# Editing a minibinder against Entamoeba small nuclear ribonucleoprotein E

The target is small nuclear ribonucleoprotein E from Entamoeba: MNRTKMTKAMILPVKFIVNLAKHKQRVSIWLFENTALRIEGTLSGFDQYINLVLTDTEEVYLKTNTRRKIGTILLKGENISVISKIEVR

The starting minibinder is: PEPVPAQLARFEARADRLLDRIDRLAERAKDLPEFEDVINSPYLFHNLLMTFIGDLRKYAGDPAKAAEYARKTERQATMVESVLDRVEAALDS

The predicted pose of the binder on its target:
Amino acid sequence: MNRTKMTKAMILPVKFIVNLAKHKQRVSIWLFENTALRIEGTLSGFDQYINLVLTDTEEVYLKTNTRRKIGTILLKGENISVISKIEVR
Amino acid sequence: PEPVPAQLARFEARADRLLDRIDRLAERAKDLPEFEDVINSPYLFHNLLMTFIGDLRKYAGDPAKAAEYARKTERQATMVESVLDRVEAALDS
Repeated sequence: MNRTKMTKAMILPVKFIVNLAKHKQRVSIWLFENTALRIEGTLSGFDQYINLVLTDTEEVYLKTNTRRKIGTILLKGENISVISKIEVR
Repeated sequence: PEPVPAQLARFEARADRLLDRIDRLAERAKDLPEFEDVINSPYLFHNLLMTFIGDLRKYAGDPAKAAEYARKTERQATMVESVLDRVEAALDS
């Protein structure tokens, strides 16, 4: 295996998600097959399959700019396209 | 059905091409702060693709699990490609 490529991939993506969880960052999640809706929540934890535990979570409907509070959820990594930090305040 | 070693070779080659594509898009995005978080996700989900390839290799002797992880690997590779298409379109605009 190409050690340079493996080392790069292991360092960058793990550090990104670890820092988000460590600092309890508010994140916006782009869903793989649903582009009308994003999930916003505080990243509480994750696993090796990038399944996320989100707290204080909201469904954000982009067309109507409306929000629905859904509490604490487990979001399966297979449904996630993008994890983006939100700078609230 | 294709033997697992041949499936692994195809998935590894595809994953290598996807990583090269991610690297090229990251270079285009490096000085654009609005793309900073967006480009991190392709690397993260490429790492997940490599995890599924590893699982397929691990369970190569179990036809049912090998078929399951081959499907997960294909889905994950398609997801990475779709995300990259979205990122590239945004960079081009």

All structures and outcomes here are computed predictions, and none comes from an experiment.

## Helix 2 against the target's strand and helix

The first candidate is S41V+R86G. Binder S41, in helix 2, rests on target V82 and hydrogen-bonds to the backbone of target I83, while binder R86, in helix 3, lies against target W30. The modelled interaction gets much weaker, and no reliable bound arrangement emerges. Valine lacks serine's hydroxyl and glycine can loosen a helix, so either edit could be responsible.

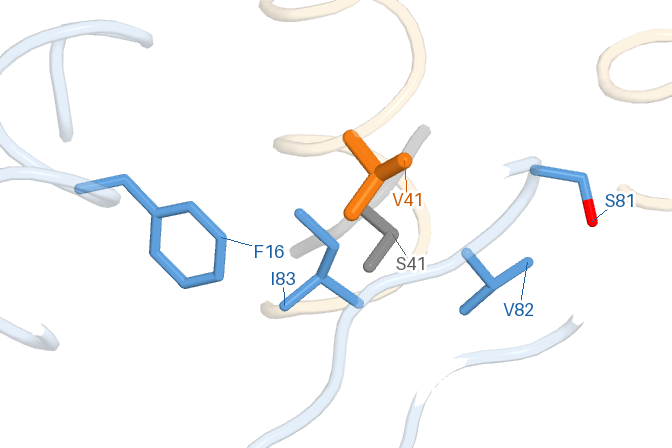
S41V beside target F16, S81, V82 and I83, with the old side chain gray, the new one orange and the target blue. Here and below, any dashes link polar atoms that lie close in one sampled model; the description keeps to bonds found in a majority of the models.

N47H alters a helix 2 residue that grazes target M10 and P13. Predicted binding is improved, and this becomes the parent sequence. Histidine only brushes target P13 and V14, but binder D37 gains a hydrogen bond to target S84 and binder L19 meets target A9, while binder V38 leaves target W30. The benefit may come from a small resettling of the interface.

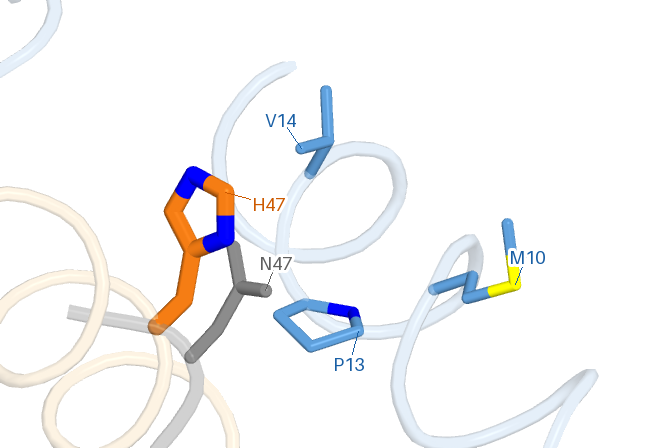
N47H with target M10, P13 and V14.

S41T adds a methyl group to the serine that contacts target V82 and I83. The result is a large predicted loss. Threonine keeps both contacts, but the binder's new links to target A9 and S84 disappear. Space against this strand is probably so tight that even a methyl shifts the binder.

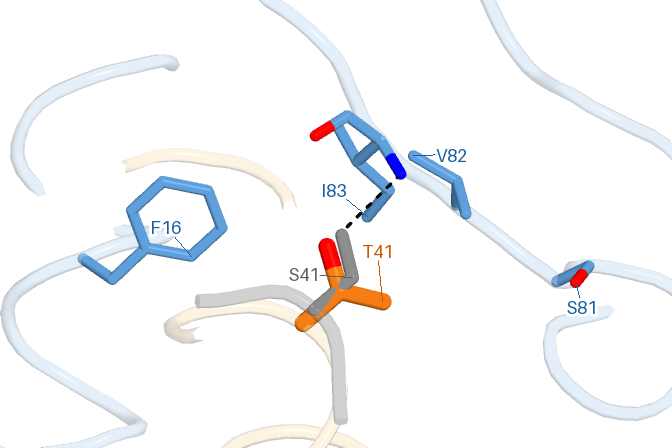
S41T with target F16, S81, V82 and I83.

## The binder's framework and the patch around target E78

L18I+F35L changes residues in helices 1 and 2 that have no lasting contact with the target. The candidate comes out ahead in the prediction, and both edits join the parent sequence. Neither new residue engages the target, and binder L19 loses target A9, so the contacts do not explain the gain.

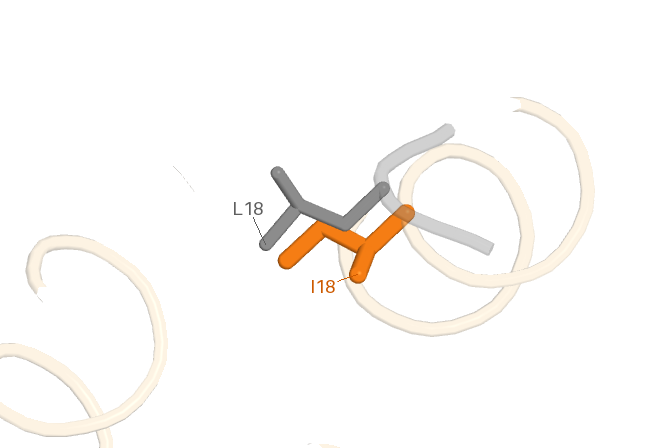
L18I, with no target residue near enough to draw.

K72H replaces a helix 3 lysine that forms a salt bridge with target E78. Predicted binding is sharply reduced. Histidine, shorter and mostly neutral, hardly reaches the glutamate, suggesting that the charge pair matters.

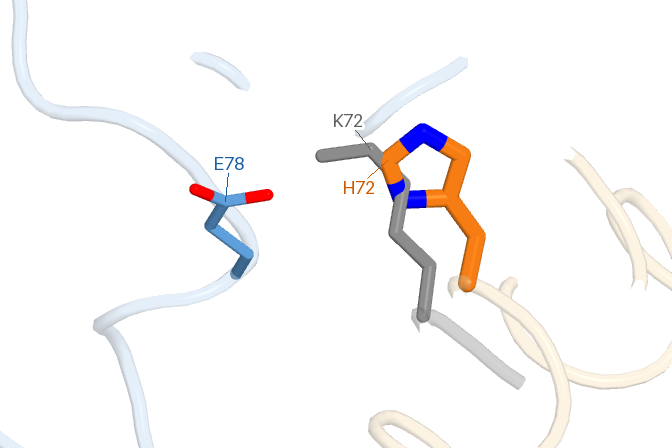
K72H with target E78.

R75N edits a nearby arginine that lies on target F32, pairs with target E33, and hydrogen-bonds to target N79 and the backbone of target E78. The change is computed to be unfavorable. Asparagine keeps none of these contacts, probably for lack of reach and charge, and a new contact between binder S82 and target F32 does not compensate.

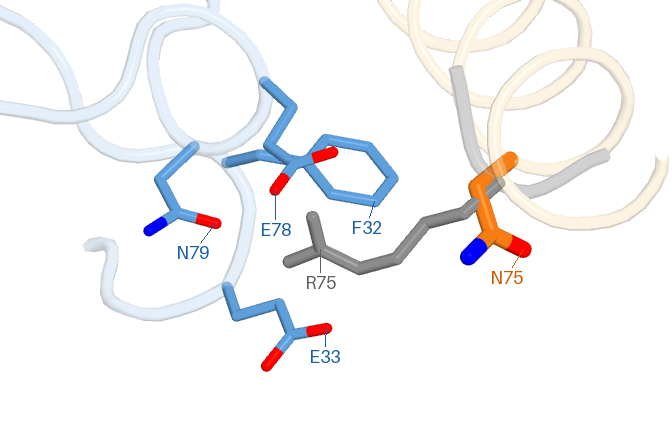
R75N with target F32, E33, E78 and N79.

P42A replaces a helix 2 proline with no persistent target contact. It brings a predicted gain and is carried forward. Alanine also stays off the target, while binder D37 trades its hydrogen bond to target S84 for a salt bridge with target K85. Removing proline's backbone constraint may let the helix settle better beside the strand.

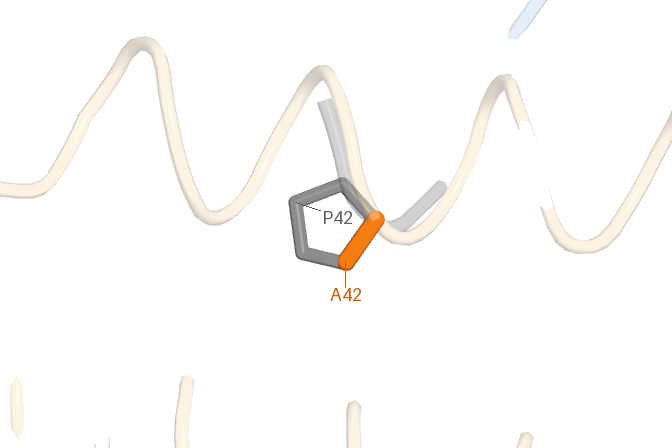
P42A, with no target residue near enough to draw.

E36N removes a charge from helix 2 at a position with no regular target partner. Predicted binding is unchanged, so the parent sequence stays. Asparagine finds no partner either, which likely explains the indifference.

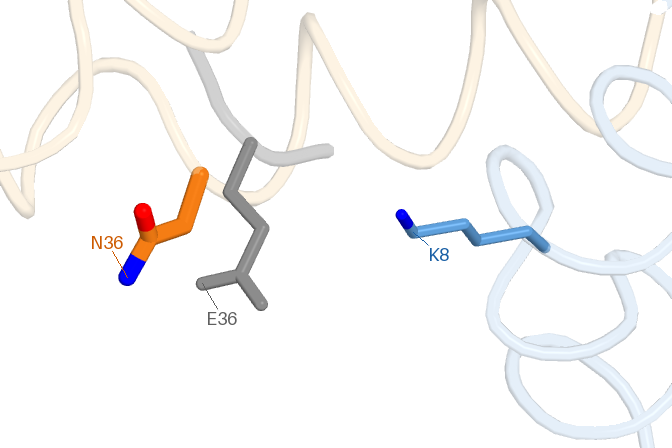
E36N with target K8.

## Around target F32 and the neighboring strands

T78L enlarges a helix 3 residue that skims target F32. The candidate comes out level in the prediction and is not kept. Leucine still only skims the ring, and an added contact between binder M79 and target I80 brings no evident benefit.

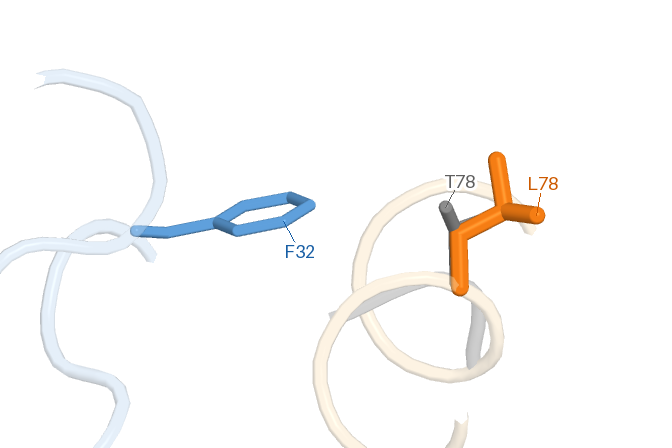
T78L with target F32.

K30V+T78Y revisits that threonine and also changes a helix 1 lysine that does not engage the target. The modelled interaction stays about the same, and neither edit is retained. Tyrosine does settle against target F32, but binder R75 loses that ring and binder V83 loses target V82, while binder R86 moves away from the like charge of target R38. These changes may cancel.

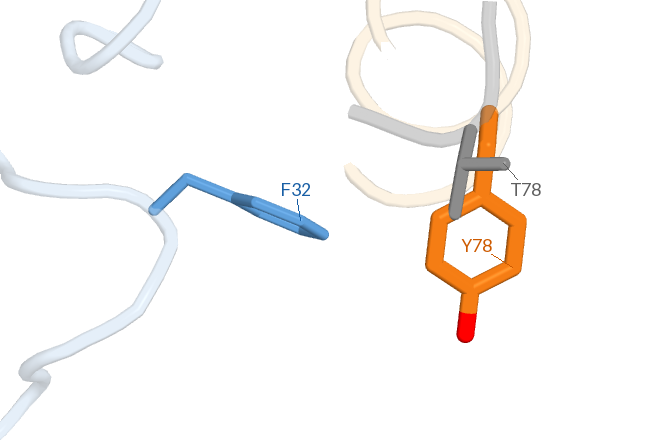
T78Y with target F32.

S41M puts a long, flexible side chain in place of the serine held against target V82 and I83. It is computed to be strongly unfavorable, leaving the binder's placement uncertain. Methionine has no hydroxyl and probably cannot fit beside the strand.

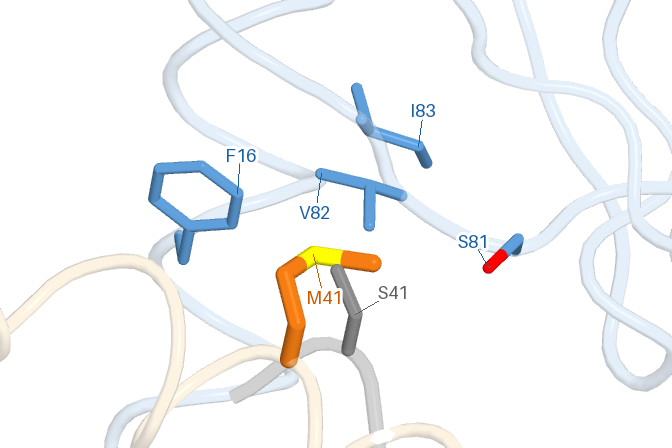
S41M with target F16, S81, V82 and I83.

Q76Y changes a helix 3 glutamine in light contact with target E78. The candidate falls far behind in the prediction. Tyrosine presses more closely on that glutamate, so lost contacts do not explain the result. Its ring may crowd the acidic group or screen it from water.

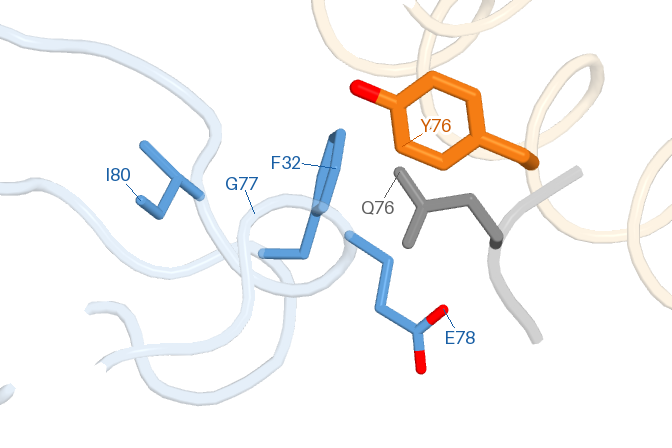
Q76Y with target F32, G77, E78 and I80.

R86K swaps the arginine that lies on target W30, close to the positive charge of target R38. Predicted binding is essentially unchanged, and arginine stays. Lysine makes no lasting contact, so relief from repulsion may offset the lost packing, or the position may simply matter little.

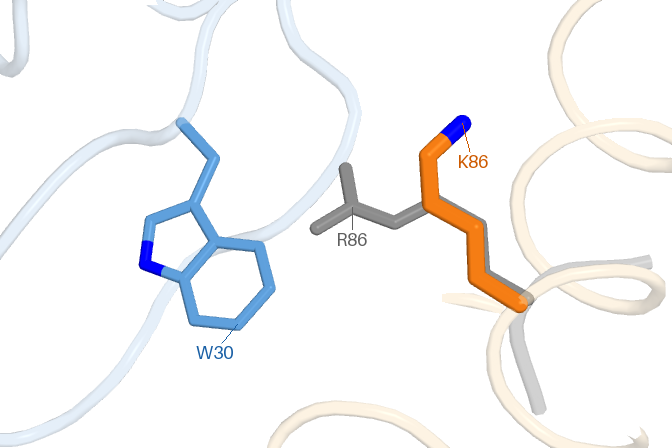
R86K with target W30.

## Target Y49 and the wider helical face

L48F enlarges a helix 2 leucine that sits against target Y49. The modelled interaction gets weaker. Phenylalanine reaches target I50 and G77 as well as Y49, and binder D37 regains its hydrogen bond to target S84, but binder R75 loses its bond to target N79. The larger ring may nudge the binder out of its preferred seating.

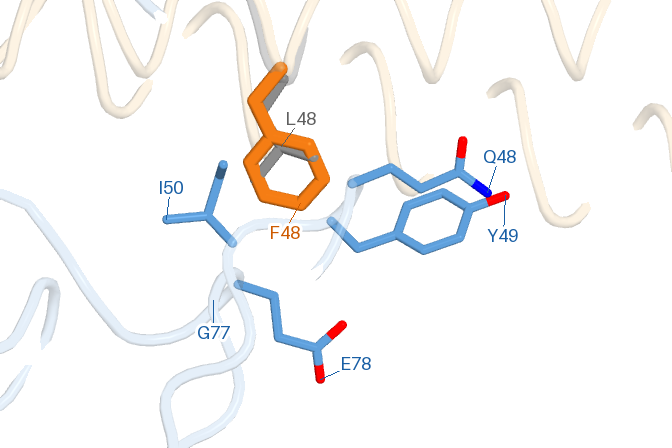
L48F with target Q48, Y49, I50, G77 and E78.

Y43T+R86E changes the helix 2 tyrosine on target P13 and reverses the binder's charge near target W30 and R38. There is no clear predicted gain or loss, and the parent sequence stands. Threonine still meets target P13, while glutamate forms no steady pair with target R38. Neither original side chain seems essential, though opposing effects could be hidden.

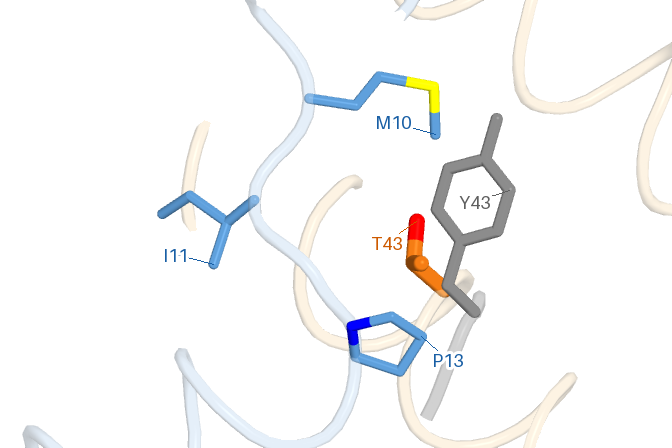
Y43T with target M10, I11 and P13.

S41I+V83I alters the serine at target V82 and I83, together with a helix 3 valine on target S81 and V82. Predicted binding is greatly reduced, and no dependable complex is found. The edits cannot be separated, but a bulky replacement for binder S41 fits the earlier pattern of apparent crowding.

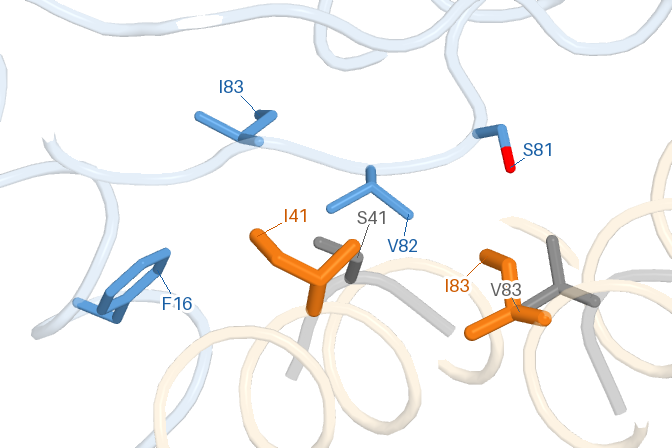
S41I+V83I with target F16, S81, V82 and I83.

T51I makes a helix 2 residue touching target Y49 more hydrophobic. It ties with the parent sequence in the prediction and is not adopted. Isoleucine keeps the contact, suggesting that threonine's hydroxyl is dispensable here.

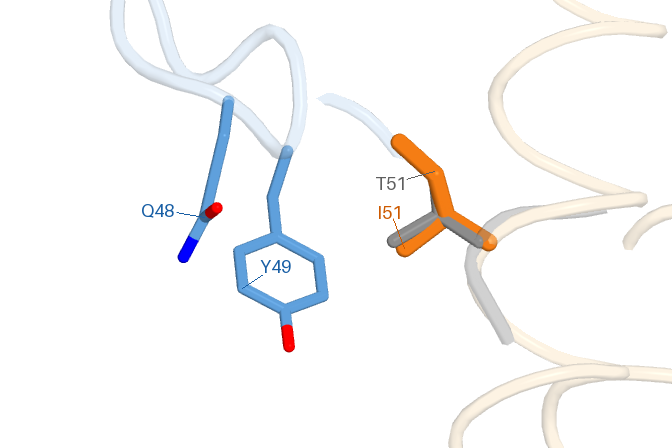
T51I with target Q48 and Y49.

D55T+M79R changes a helix 2 aspartate hydrogen-bonded to target Y49 and a helix 3 methionine nestled among target F32, E78, N79 and S81. The pair is computed to be unfavorable. Threonine preserves the hydrogen bond, while arginine touches target F32, pairs with target E33 and bonds to the backbone of target E78. Binder R75 loses target F32 and N79, and binder V83 loses target V82, though binder D37 regains its bond to target S84. The two arginines may compete for partners, but neither edit is tested alone.

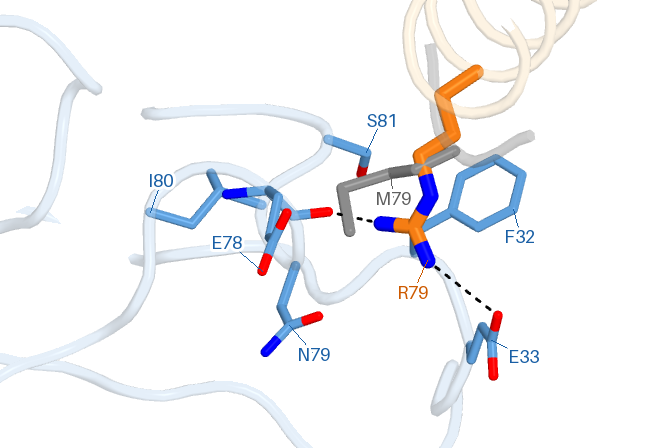
M79R with target F32, E33, E78, N79, I80 and S81.

L48S puts a small polar residue in place of the leucine on target Y49. The outcome is a predicted loss. Serine only grazes target Y49 and I50, although binder D37 bonds to target S84 and binder M79 reaches target I80. Together with L48F, this suggests a site suited to a medium-sized hydrophobic side chain.

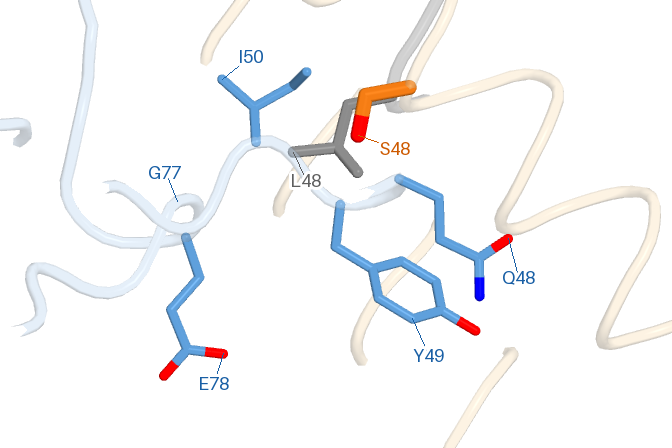
L48S with target Q48, Y49, I50, G77 and E78.

## The interface as a whole

The best design carries L18I+F35L+P42A+N47H. It comes out far ahead of the start in the prediction, with a confidently modelled interface.

Its sequence is: PEPVPAQLARFEARADRILDRIDRLAERAKDLPELEDVINSAYLFHHLLMTFIGDLRKYAGDPAKAAEYARKTERQATMVESVLDRVEAALDS

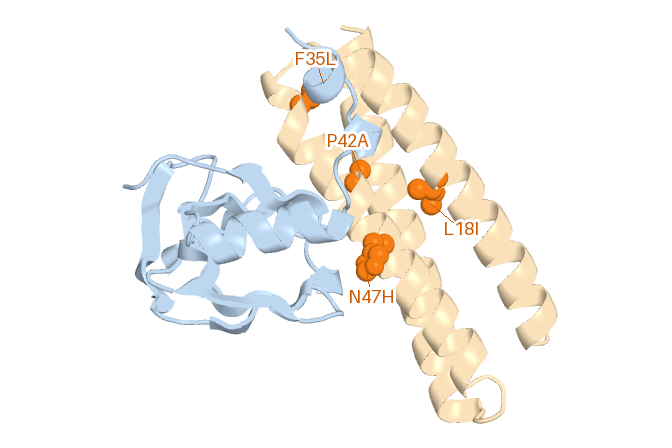
The final complex, with the target pale blue, the binder pale orange and the side chains that differ from the start as orange spheres.

The predictions favor a helix 2 that fits closely against the target's strand, with a small serine at binder position 41 bonding to the backbone of target I83 and binder D37 pairing with target K85. They prefer alanine to proline at binder position 42, histidine to asparagine at 47 beside target P13 and V14, and leucine at 48 against target Y49. Binder L44 and F45 cover target I50 and binder F52 meets target Y49, though these go untested.

On helix 3, the predictions favor long, positive side chains at binder positions 72 and 75, facing target E78 and E33. Binder positions 36, 51, 78 and 86 appear more tolerant. The changes to avoid, by these predictions, are enlarging binder S41, placing a bulky ring at 48 or 76, shrinking 48 to serine and, less certainly, adding an arginine at 79.